A helical surface that mixes charged and greasy side chains asks two things of a binder. Its charges need new partners when water is pushed aside, and the nonpolar patches between them need a close-fitting cover. The site on this NIPSNAP domain-containing protein from Sphingomonadales posed both problems, with glutamates and arginines lying among leucines and isoleucines. The binder was an antibody Fv, made of a VH and a VL chain. Every structure and binding effect described here was inferred by computation, and none was observed in an experiment.

The target sequence: MIFLKAEIAINPGHLEAMLELLETRIFPIMETKGRWRLVGCFVQRTGRLNTIVDLWEMDDYADFAATYAAFREQPDYPEIRVLLDTYVETETLTFMEARGGLIARRENDLWT

The starting Fv: VH: QVQLVQSGAEVKKPGASVKVSCKGSGYDFTDYYMHWVRQAPGQRLEWIGEINPRWGRTKYNQKFKGRVTLTVDISASTAYMELSSLRSEDTAVYYCARDPFIDSNSALDIWGQGTLVTVSS VL: DVVMTQSPLSLPVTPGEPASISCRSSQSLSPGSLFTYLNWYLQKPGQSPQLLIYGASKRFSGVPDRFSGSGSGTDFTLKISRVEAEDVGVYYCMQHRPRSATFGQGTKVEIK

The two are predicted to dock like this:
């Protein structure tokens, strides 16, 4: 099991539009057409402003490749691509490993 | 064929809870979000919430303020909606509906037959 | 909260004539994107709702081509080019933005 941090710097004036695109299209695609699990979506309030951080959980690097291919094969991908090219200044993808037992998970809709 | 079959009608007293089941067949249950929608007599459709059956992630209409719980049993290909602290205004037909994300659009393509829940004193 | 308003609420029609149903949202359903979060459903008497149109204008598989959807932003229209007896029922527009989904009041189409 590995984790992906996507740090997405957003062009001025596009933060809310990008959040909408993520929530309504990109996140559901990754979780249903692919097998990524969204751990969290965050907006930086200090450091580099206008920056979104998505944290994803996945089984392995093959799961990353397969899910990303499924995203690019969606019929609306060209339309999504145009929006991403407009909204996103830069994106940094960082793969990470969990330190055993240090990731909080909800149990029956409660944090444990 | 692809279908959603719901549990039968229920009669409840105010303050009770109800749990409605929705069994999906003819498709891969974990590839599709499941939504719940209700319709009180003579009223518009009202969205209750959704669940991602693969990960158990839920979103709820705030109107229900923690009275609703959506769950799934993947091995049984069955979704459940539990509504607690029932009131007379909860009398409605409750539907489950599947969301295939057609062209990355949320849309409800297959609906269950509906489950009448009657809350009366 | 996004309020959806349909007009008219009752639409008596003569078979073979066109029909038009309006739906208006209190917020744009195309905020800063090319996507539109608007669907149309038909609930025939005694039946569960069925999907007609998604993404404001895309006809669902198996839906006759006499049905068409149009609009963007806050104003949307469902048209039936030639109403048939089987088209009677209540038509609902629905917005599906990420924080909640809401339906219009419904438009009851019936034969006069």
């Amino acid at each position: 099991m590995i984790f992906l941090k996507a740090e997405i710097a957003i062009n001025p004036g596009h933060l809310e539009a990008m959040l909408e695109l993520l929530e309504t299209r990109i996140f559901p695609i990754m979780e249903t057409k692919g097998r990524w699990r969204l751990v969290g979506c965050f907006v930086q309030r200090t450091g580099r402003l206008n920056t979104i951080v998505d944290l994803w959980e996945m089984d392995d690097y093959a799961d990353f490749a397969a899910t990303y291919a499924a995203f690019r094969e969606q019929p609306d991908y060209p339309e999504i691509r145009v929006l991403l090219d407009t909204y996103v200044e830069t994106e940094t993808l960082t793969f990470m490993e969990a330190r055993g037992g240090l990731i909080a998970r909800r149990e029956n809709d409660l944090w444990t | 064929q692809v279908q959603l079959v719901q549990s039968g009608a229920e009669v409840k007293k105010p303050g009770a809870s109800v749990k409605v089941s929705c069994k999906g067949s003819g498709y891969d249950f974990t590839d599709y979000y499941m939504h719940w929608v209700r319709q009180a007599p003579g009223q518009r459709l009202e969205w209750i919430g959704e669940i991602n059956p693969r990960w158990g992630r839920t979103k709820y209409n705030q109107k229900f303020k923690g009275r609703v719980t959506l769950t799934v049993d993947i091995s049984a290909s069955t979704a459940y909606m539990e509504l607690s602290s029932l009131r007379s205004e909860d009398t409605a037909v409750y539907y489950c509906a599947r969301d295939p994300f057609i062209d990355s659009n949320s849309a409800l393509d297959i609906w269950g037959q509906g489950t009448l829940v009657t809350v009366s004193s | 909260d996004v309020v959806m308003t349909q007009s008219p609420l009752s639409l008596p029609v003569t078979p073979g004539e066109p029909a038009s149903i309006s739906c208006r949202s209190s917020q744009s359903l195309s905020p800063g994107s090319l996507f539109t979060y608007l669907n149309w459903y038909l609930q025939k008497p005694g039946q569960s709702p069925q999907l007609l149109i998604y993404g404001a204008s895309k006809r669902f598989s198996g839906v006759p081509d006499r049905f068409s959807g149009s609009g963007s932003g806050t104003d949307f229209t469902l048209k039936i080019s030639r109403v048939e007896a089987e088209d009677v029922g209540v038509y609902y527009c629905m917005q599906h933005r990420p924080r909640s989904a809401t339906f219009g009041q419904g438009t009851k189409v019936e034969i006069k």

Residues are numbered sequentially along each chain, without an antibody numbering scheme. In the starting model, the second VH loop gathered around target Glu31, the third reached toward target Arg25 and Asp76, and the VL loops lay across the helices bearing target Glu20, Thr24 and Glu79. Each mutant was built on the baseline, the best design up to that point, and compared with it.

The first mutant combined VH Arg54 to Leu with VH Ser104 to Lys, and was predicted to lose a great deal of affinity. Arg54 had hydrogen bonded to the backbone of target Glu31, though it sat near the like charge of target Arg35. Ser104 had rested against target Arg25 and Ile29 while hydrogen bonding to Asp76. The mutant could not be placed reliably on the target, so there were no new contacts to read, and neither change could be blamed alone.

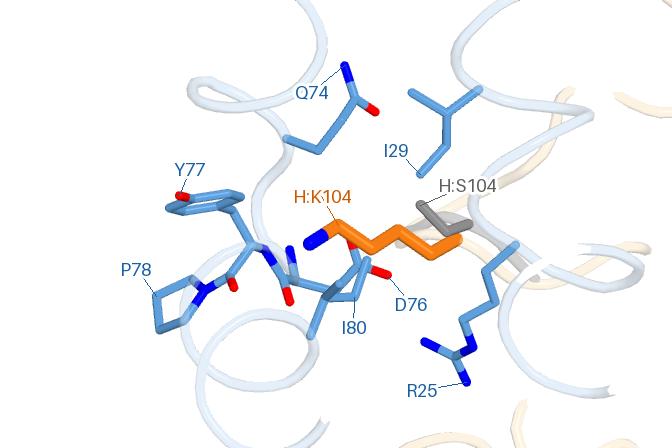
VH Ser104 to Lys is overlaid on the baseline pose near target Arg25, Ile29 and Asp76, with the old side chain gray, the new one orange and target residues blue. Only one of the repeated predictions is pictured each time, with dashes for its possible hydrogen bonds; the description keeps to bonds found in a majority of the models.

Checked in silico, VL Pro31 to Phe looked like an upgrade. The proline, in the first VL loop, had only grazed target Glu20. The phenyl ring lay against target Ala17, Glu20, Leu21, Leu83 and Tyr87, and VL Tyr37 gained a hydrogen bond to that same glutamate. Covering this largely nonpolar patch probably supplied the benefit, since such surfaces interact poorly with water. Phe31 joined the baseline.

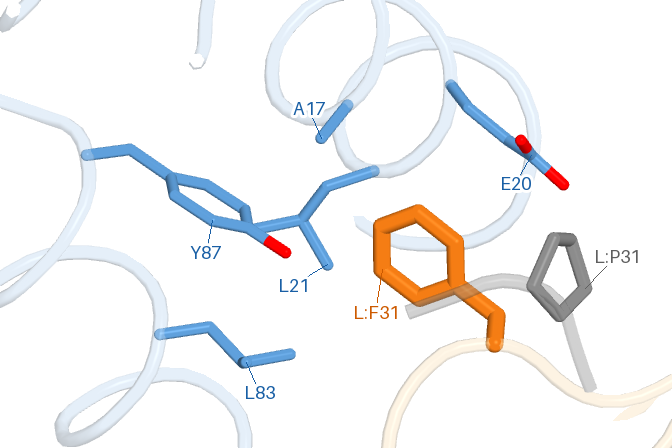
VL Pro31 to Phe is shown among target Ala17, Glu20, Leu21, Leu83 and Tyr87, with the old binder overlaid on the new pose.

The predicted outcome of VH Ser104 to Arg for engagement of the target was a large loss. The serine had hydrogen bonded to target Asp76, made a backbone hydrogen bond with target Arg25 and touched Ile29. With arginine, no trustworthy pose emerged. A nearby aspartate might seem to invite a positive charge, but the long side chain may have lacked room, and target Arg25 could have repelled it. Serine stayed.

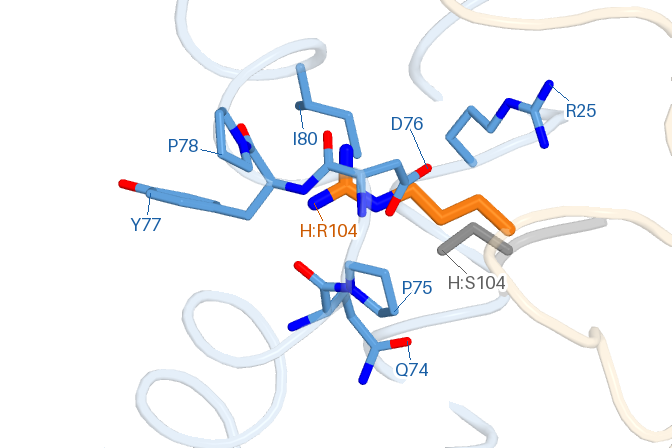
VH Ser104 to Arg is overlaid on the baseline pose beside target Arg25, Gln74 and Asp76.

Upon changing VL Leu34 to Ser, the complex was predicted to form more readily. This first-loop leucine had leaned on target Glu79, whereas serine hydrogen bonded to it. A hydroxyl can replace some of the water that a carboxylate loses on binding, which a hydrocarbon cannot, and that likely explained the gain. Ser34 was carried forward alongside Phe31.

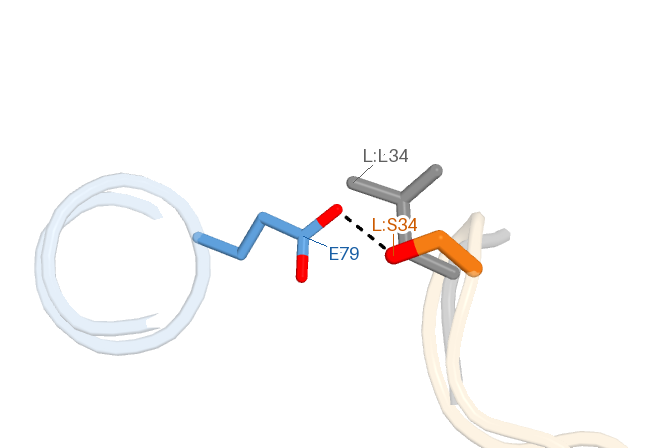
VL Leu34 to Ser is shown next to target Glu79.

The VL Phe31 to Val mutant lost predicted affinity. Where the ring had spanned target Ala17, Glu20, Leu21, Leu83 and Tyr87, valine hardly reached Glu20, and VL Tyr37 stopped packing against that glutamate. Being hydrophobic was apparently not enough without the length to reach the patch.

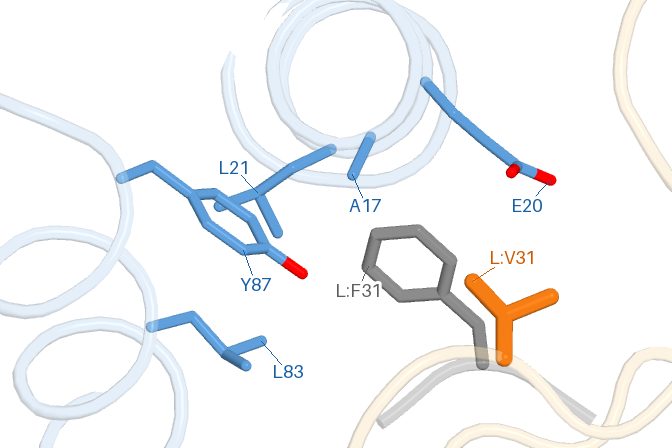
VL Phe31 to Val is shown with target Ala17, Glu20, Leu21, Leu83 and Tyr87.

Modelled next, VL Phe31 to Tyr looked like a downgrade. Of the phenylalanine's partners, tyrosine kept only target Glu20. The two side chains differ by a single hydroxyl, which may have been too bulky or too costly to bury among the target's leucines. Phe31 remained.

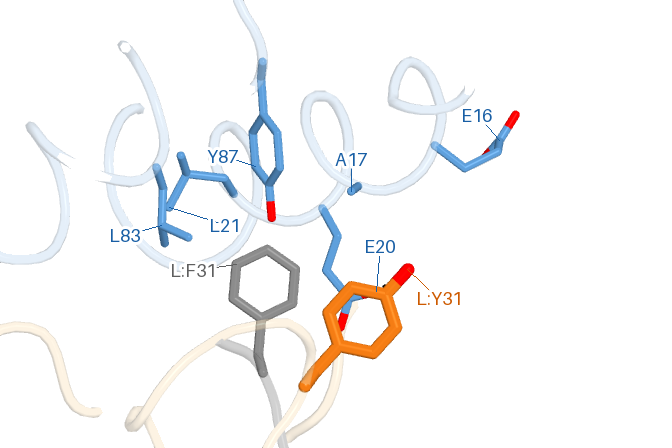
VL Phe31 to Tyr is shown with target Glu16, Ala17, Glu20, Leu21, Leu83 and Tyr87.

For VH Arg57 to Lys together with VL Phe35 to Glu, the computed outcome was a loss of engagement. In the second VH loop, lysine preserved the salt bridge to target Glu31 and hydrogen bonded to the backbone of target Leu38. In the first VL loop, glutamate still lay against target Arg25 but brought its charge close to target Glu79. VH Asn52 lost its hydrogen bond to target Glu31, while VL Phe31 and Pro98 lost contact with target Leu83 and Glu20, respectively. Repulsion between the acids was a plausible cause, although the changes were not tested separately. Neither was kept.

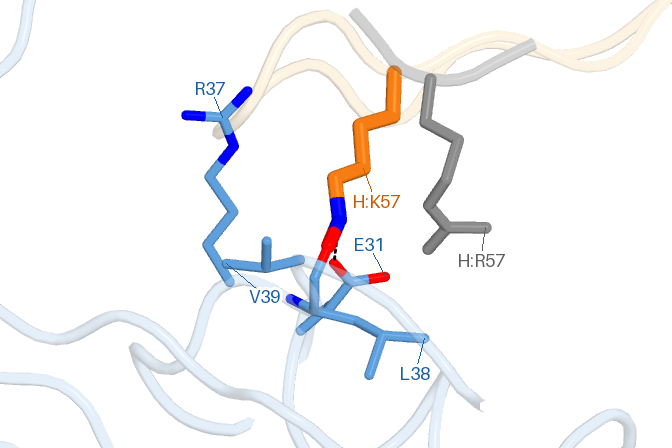
VH Arg57 to Lys is shown near target Glu31, Arg37, Leu38 and Val39.

With VH Ser104 changed to Ile, the complex was expected to form less readily. Serine had touched target Arg25 and hydrogen bonded to Asp76, but isoleucine found no lasting partner and the binder shifted. VH Arg54 gained a bond to the backbone of target Thr32, and VH Ile102 met target Ile29 and Gln74. In exchange, VH Tyr33 and Asn52 lost their hydrogen bonds to target Glu31, and VH Pro100 lost its backbone bond to target Lys33. Since an uncharged replacement also did worse, this position seemed to need something small and polar.

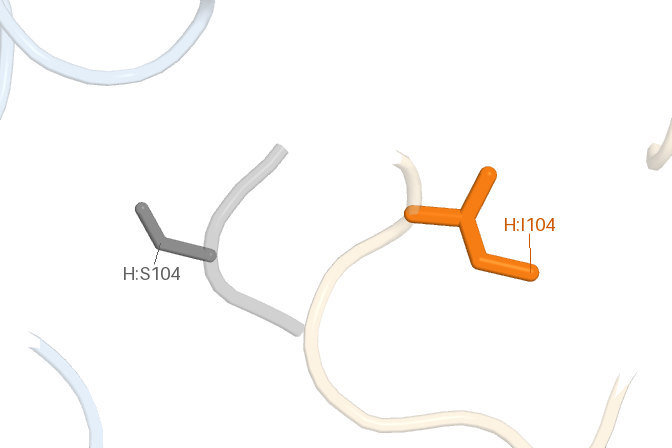
VH Ser104 to Ile is shown with the old binder overlaid on the new pose and no target residue near enough to draw.

The VL Tyr37 to Phe mutant was predicted to lose affinity. This first-loop tyrosine had both packed against and hydrogen bonded to target Glu20 and Thr24. Phenylalanine kept the packing but could not make the bonds, the pose moved, and VL Pro98 came away from target Glu20. The hydroxyl probably helped hold VL in register on the helix.

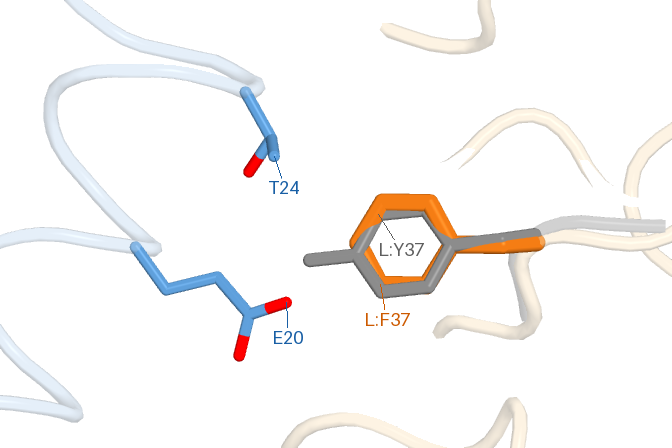
VL Tyr37 to Phe is shown beside target Glu20 and Thr24.

In silico, VH Trp55 to Asn looked like a severe downgrade. From the second VH loop, tryptophan had spread across target Glu31, Arg35, Trp36 and Arg37 and hydrogen bonded to the Trp36 backbone. Asparagine held no stable contact. The binder shifted, and VH Tyr33, Asn52 and Arg54 all lost hydrogen bonds to target Glu31. The broad indole ring seemed to act as an anchor for the polar network around it, and it stayed in the baseline.

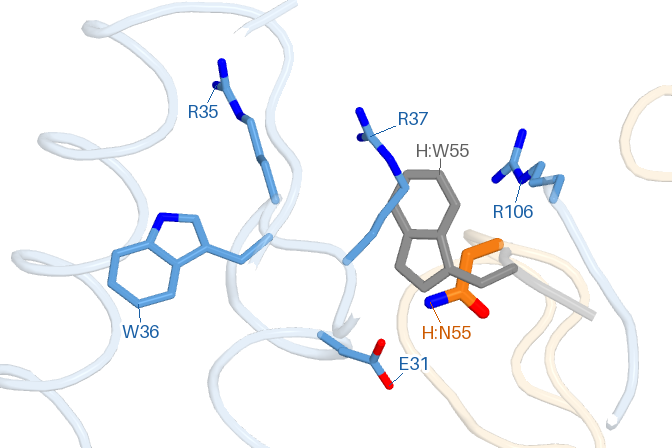
VH Trp55 to Asn is shown with target Glu31, Arg35, Trp36 and Arg37.

The predicted result of pairing VH Pro100 to Leu with VL Pro98 to Leu was improved engagement. Each sat in the third loop of its chain. VH Leu100 only brushed target Lys33, where proline had made a backbone hydrogen bond, and VL Leu98 kept contact with target Glu20 and Glu23 but not Thr24. These local contacts did not explain the gain. New packing appeared elsewhere, with VL Phe35 on target Thr24, VL Arg97 on target Glu20 and VL Arg99 on target Pro28. Removing rigid prolines may have let the loops settle, though neither change could be credited alone. Both entered the baseline.

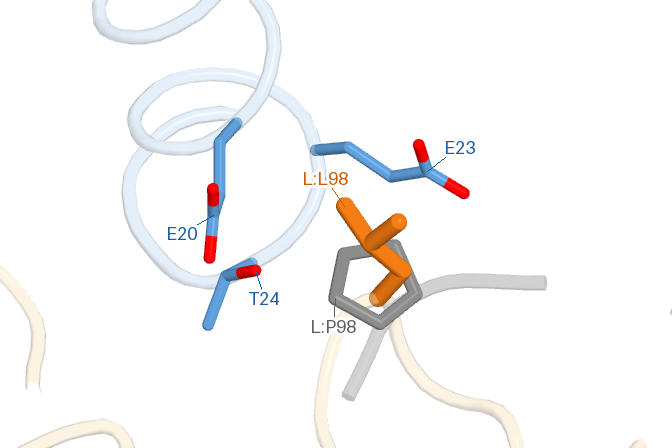
VL Pro98 to Leu is shown near target Glu20, Glu23 and Thr24.

Upon changing VL Arg97 to Ser, the modelled complex formed less readily. Arginine had lain along target Glu20 and formed a salt bridge with it, while serine made no consistent contact. VL Phe31 also lost target Tyr87, and VL Phe35 lost target Thr24. Serine presumably lacked both the reach and the charge for the job.

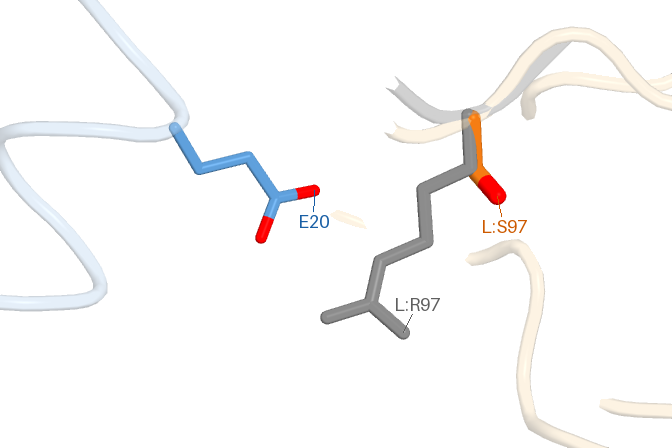
VL Arg97 to Ser is shown with target Glu20.

The mutant carrying VH Gly56 to Asp and VL Arg99 to Asn lost computed affinity. Gly56, in the second VH loop, had skimmed target Asn108, and aspartate found no firm contact. Arg99 had rested on target Pro28, whereas asparagine made only glancing contact with target Gly34, Arg35 and Arg37. The binder adopted a different pose, which made the loss hard to assign to either change, and both were dropped.

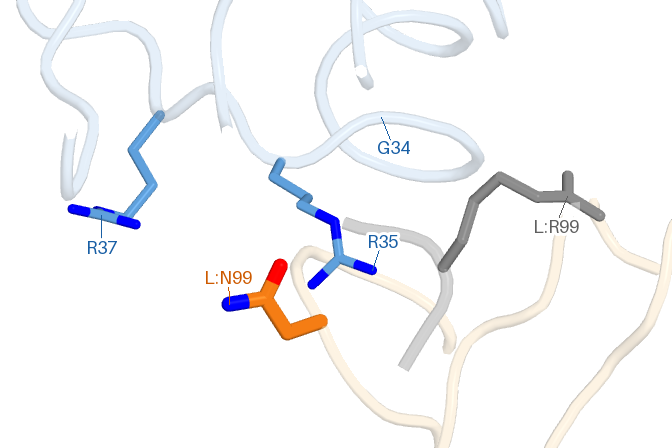
VL Arg99 to Asn is shown near target Gly34, Arg35 and Arg37, with the old binder overlaid on the new pose.

Checked computationally, VH Asn52 to Phe with VL Phe31 to Leu looked like a step down. In the second VH loop, Phe52 traded a hydrogen bond to target Glu31 for packing on Glu31 and Thr32. Leu31 reached target Glu20, Leu21 and Leu83 but missed Ala17 and Tyr87. VL Phe35 moved from target Thr24 to Asp76 and Glu79, and VL Tyr37 swapped its hydrogen bonds with target Glu20 and Thr24 for one with Arg25. Either the lost polar pairings or the thinner cover of the nonpolar patch could have been responsible.

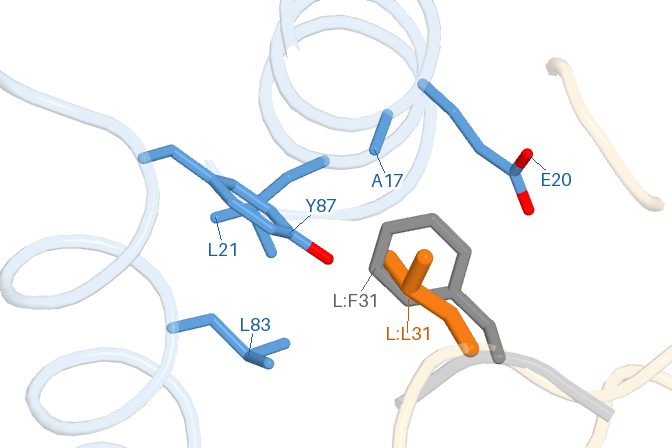
VL Phe31 to Leu is shown among target Ala17, Glu20, Leu21, Leu83 and Tyr87.

The predicted outcome of VL Phe35 to Tyr was essentially no change in engagement. Both rings sat against target Thr24 and Arg25, and the added hydroxyl found no partner. VL Tyr37 lost its hydrogen bond to target Thr24 and VL Arg97 its packing on target Glu20, at little apparent cost. The baseline kept phenylalanine.

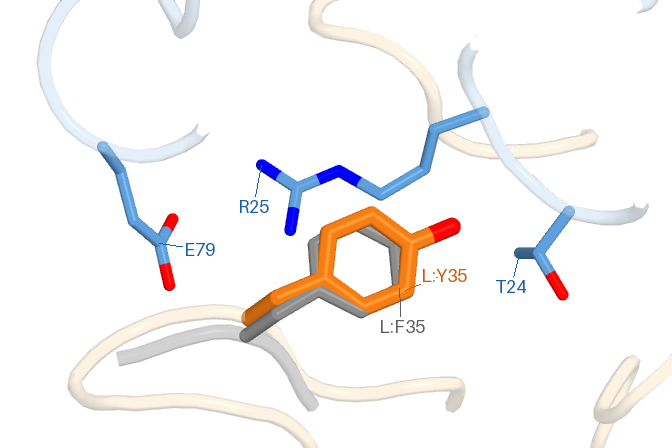
VL Phe35 to Tyr is shown beside target Thr24, Arg25 and Glu79.

When VH Ser104 to Arg was tried on the current baseline, the complex was predicted to form far less readily. Serine had still touched target Arg25 and hydrogen bonded to Asp76, and arginine again left the binder without a dependable pose. The changes adopted since the earlier attempt had apparently done nothing to accommodate it.

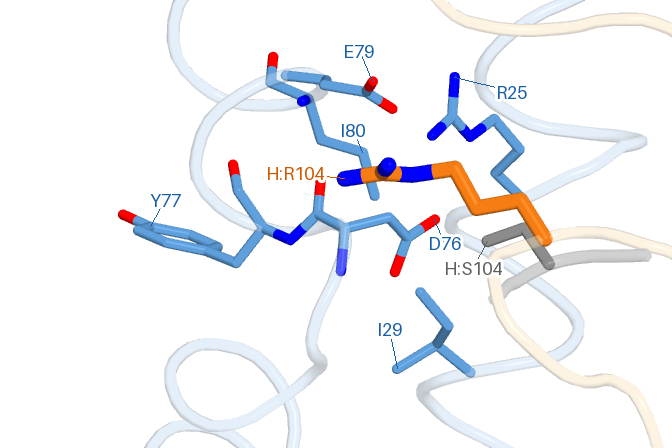
VH Ser104 to Arg is overlaid on the baseline pose near target Arg25, Ile29, Asp76 and Glu79.

The best design therefore carried VL Pro31 to Phe, VL Leu34 to Ser, VL Pro98 to Leu and VH Pro100 to Leu. It was predicted to be a far better binder than the starting Fv, and its interface was modelled with confidence.

Its sequence: VH: QVQLVQSGAEVKKPGASVKVSCKGSGYDFTDYYMHWVRQAPGQRLEWIGEINPRWGRTKYNQKFKGRVTLTVDISASTAYMELSSLRSEDTAVYYCARDLFIDSNSALDIWGQGTLVTVSS VL: DVVMTQSPLSLPVTPGEPASISCRSSQSLSFGSSFTYLNWYLQKPGQSPQLLIYGASKRFSGVPDRFSGSGSGTDFTLKISRVEAEDVGVYYCMQHRLRSATFGQGTKVEIK

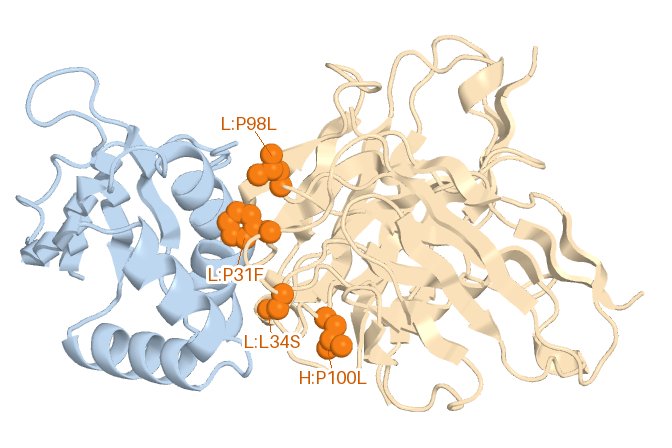
The whole final complex is shown with the target pale blue, the binder pale orange and the side chains that differ from the start as orange spheres.

On VL, the predictions favored phenylalanine at position 31 to cover the patch around target Leu21, Leu83 and Tyr87, ahead of proline, valine or tyrosine. The target's acids were best served by polar partners: VL Ser34 for Glu79, and the VL Tyr37 hydroxyl and Arg97 charge for Glu20. VL position 35 accepted either phenylalanine or tyrosine against target Arg25. Leucines at VL 98 and VH 100 were favored as a pair.

On VH, the predictions favored a broad tryptophan at 55, with Tyr33, Asn52, Arg54 and Arg57 supplying hydrogen bonds and a salt bridge around target Glu31, and a small serine at 104 to meet target Asp76. They argued against enlarging that serine, even with a charge that looked complementary, against shrinking the aromatic anchors, and against stripping the target's glutamates of their polar partners.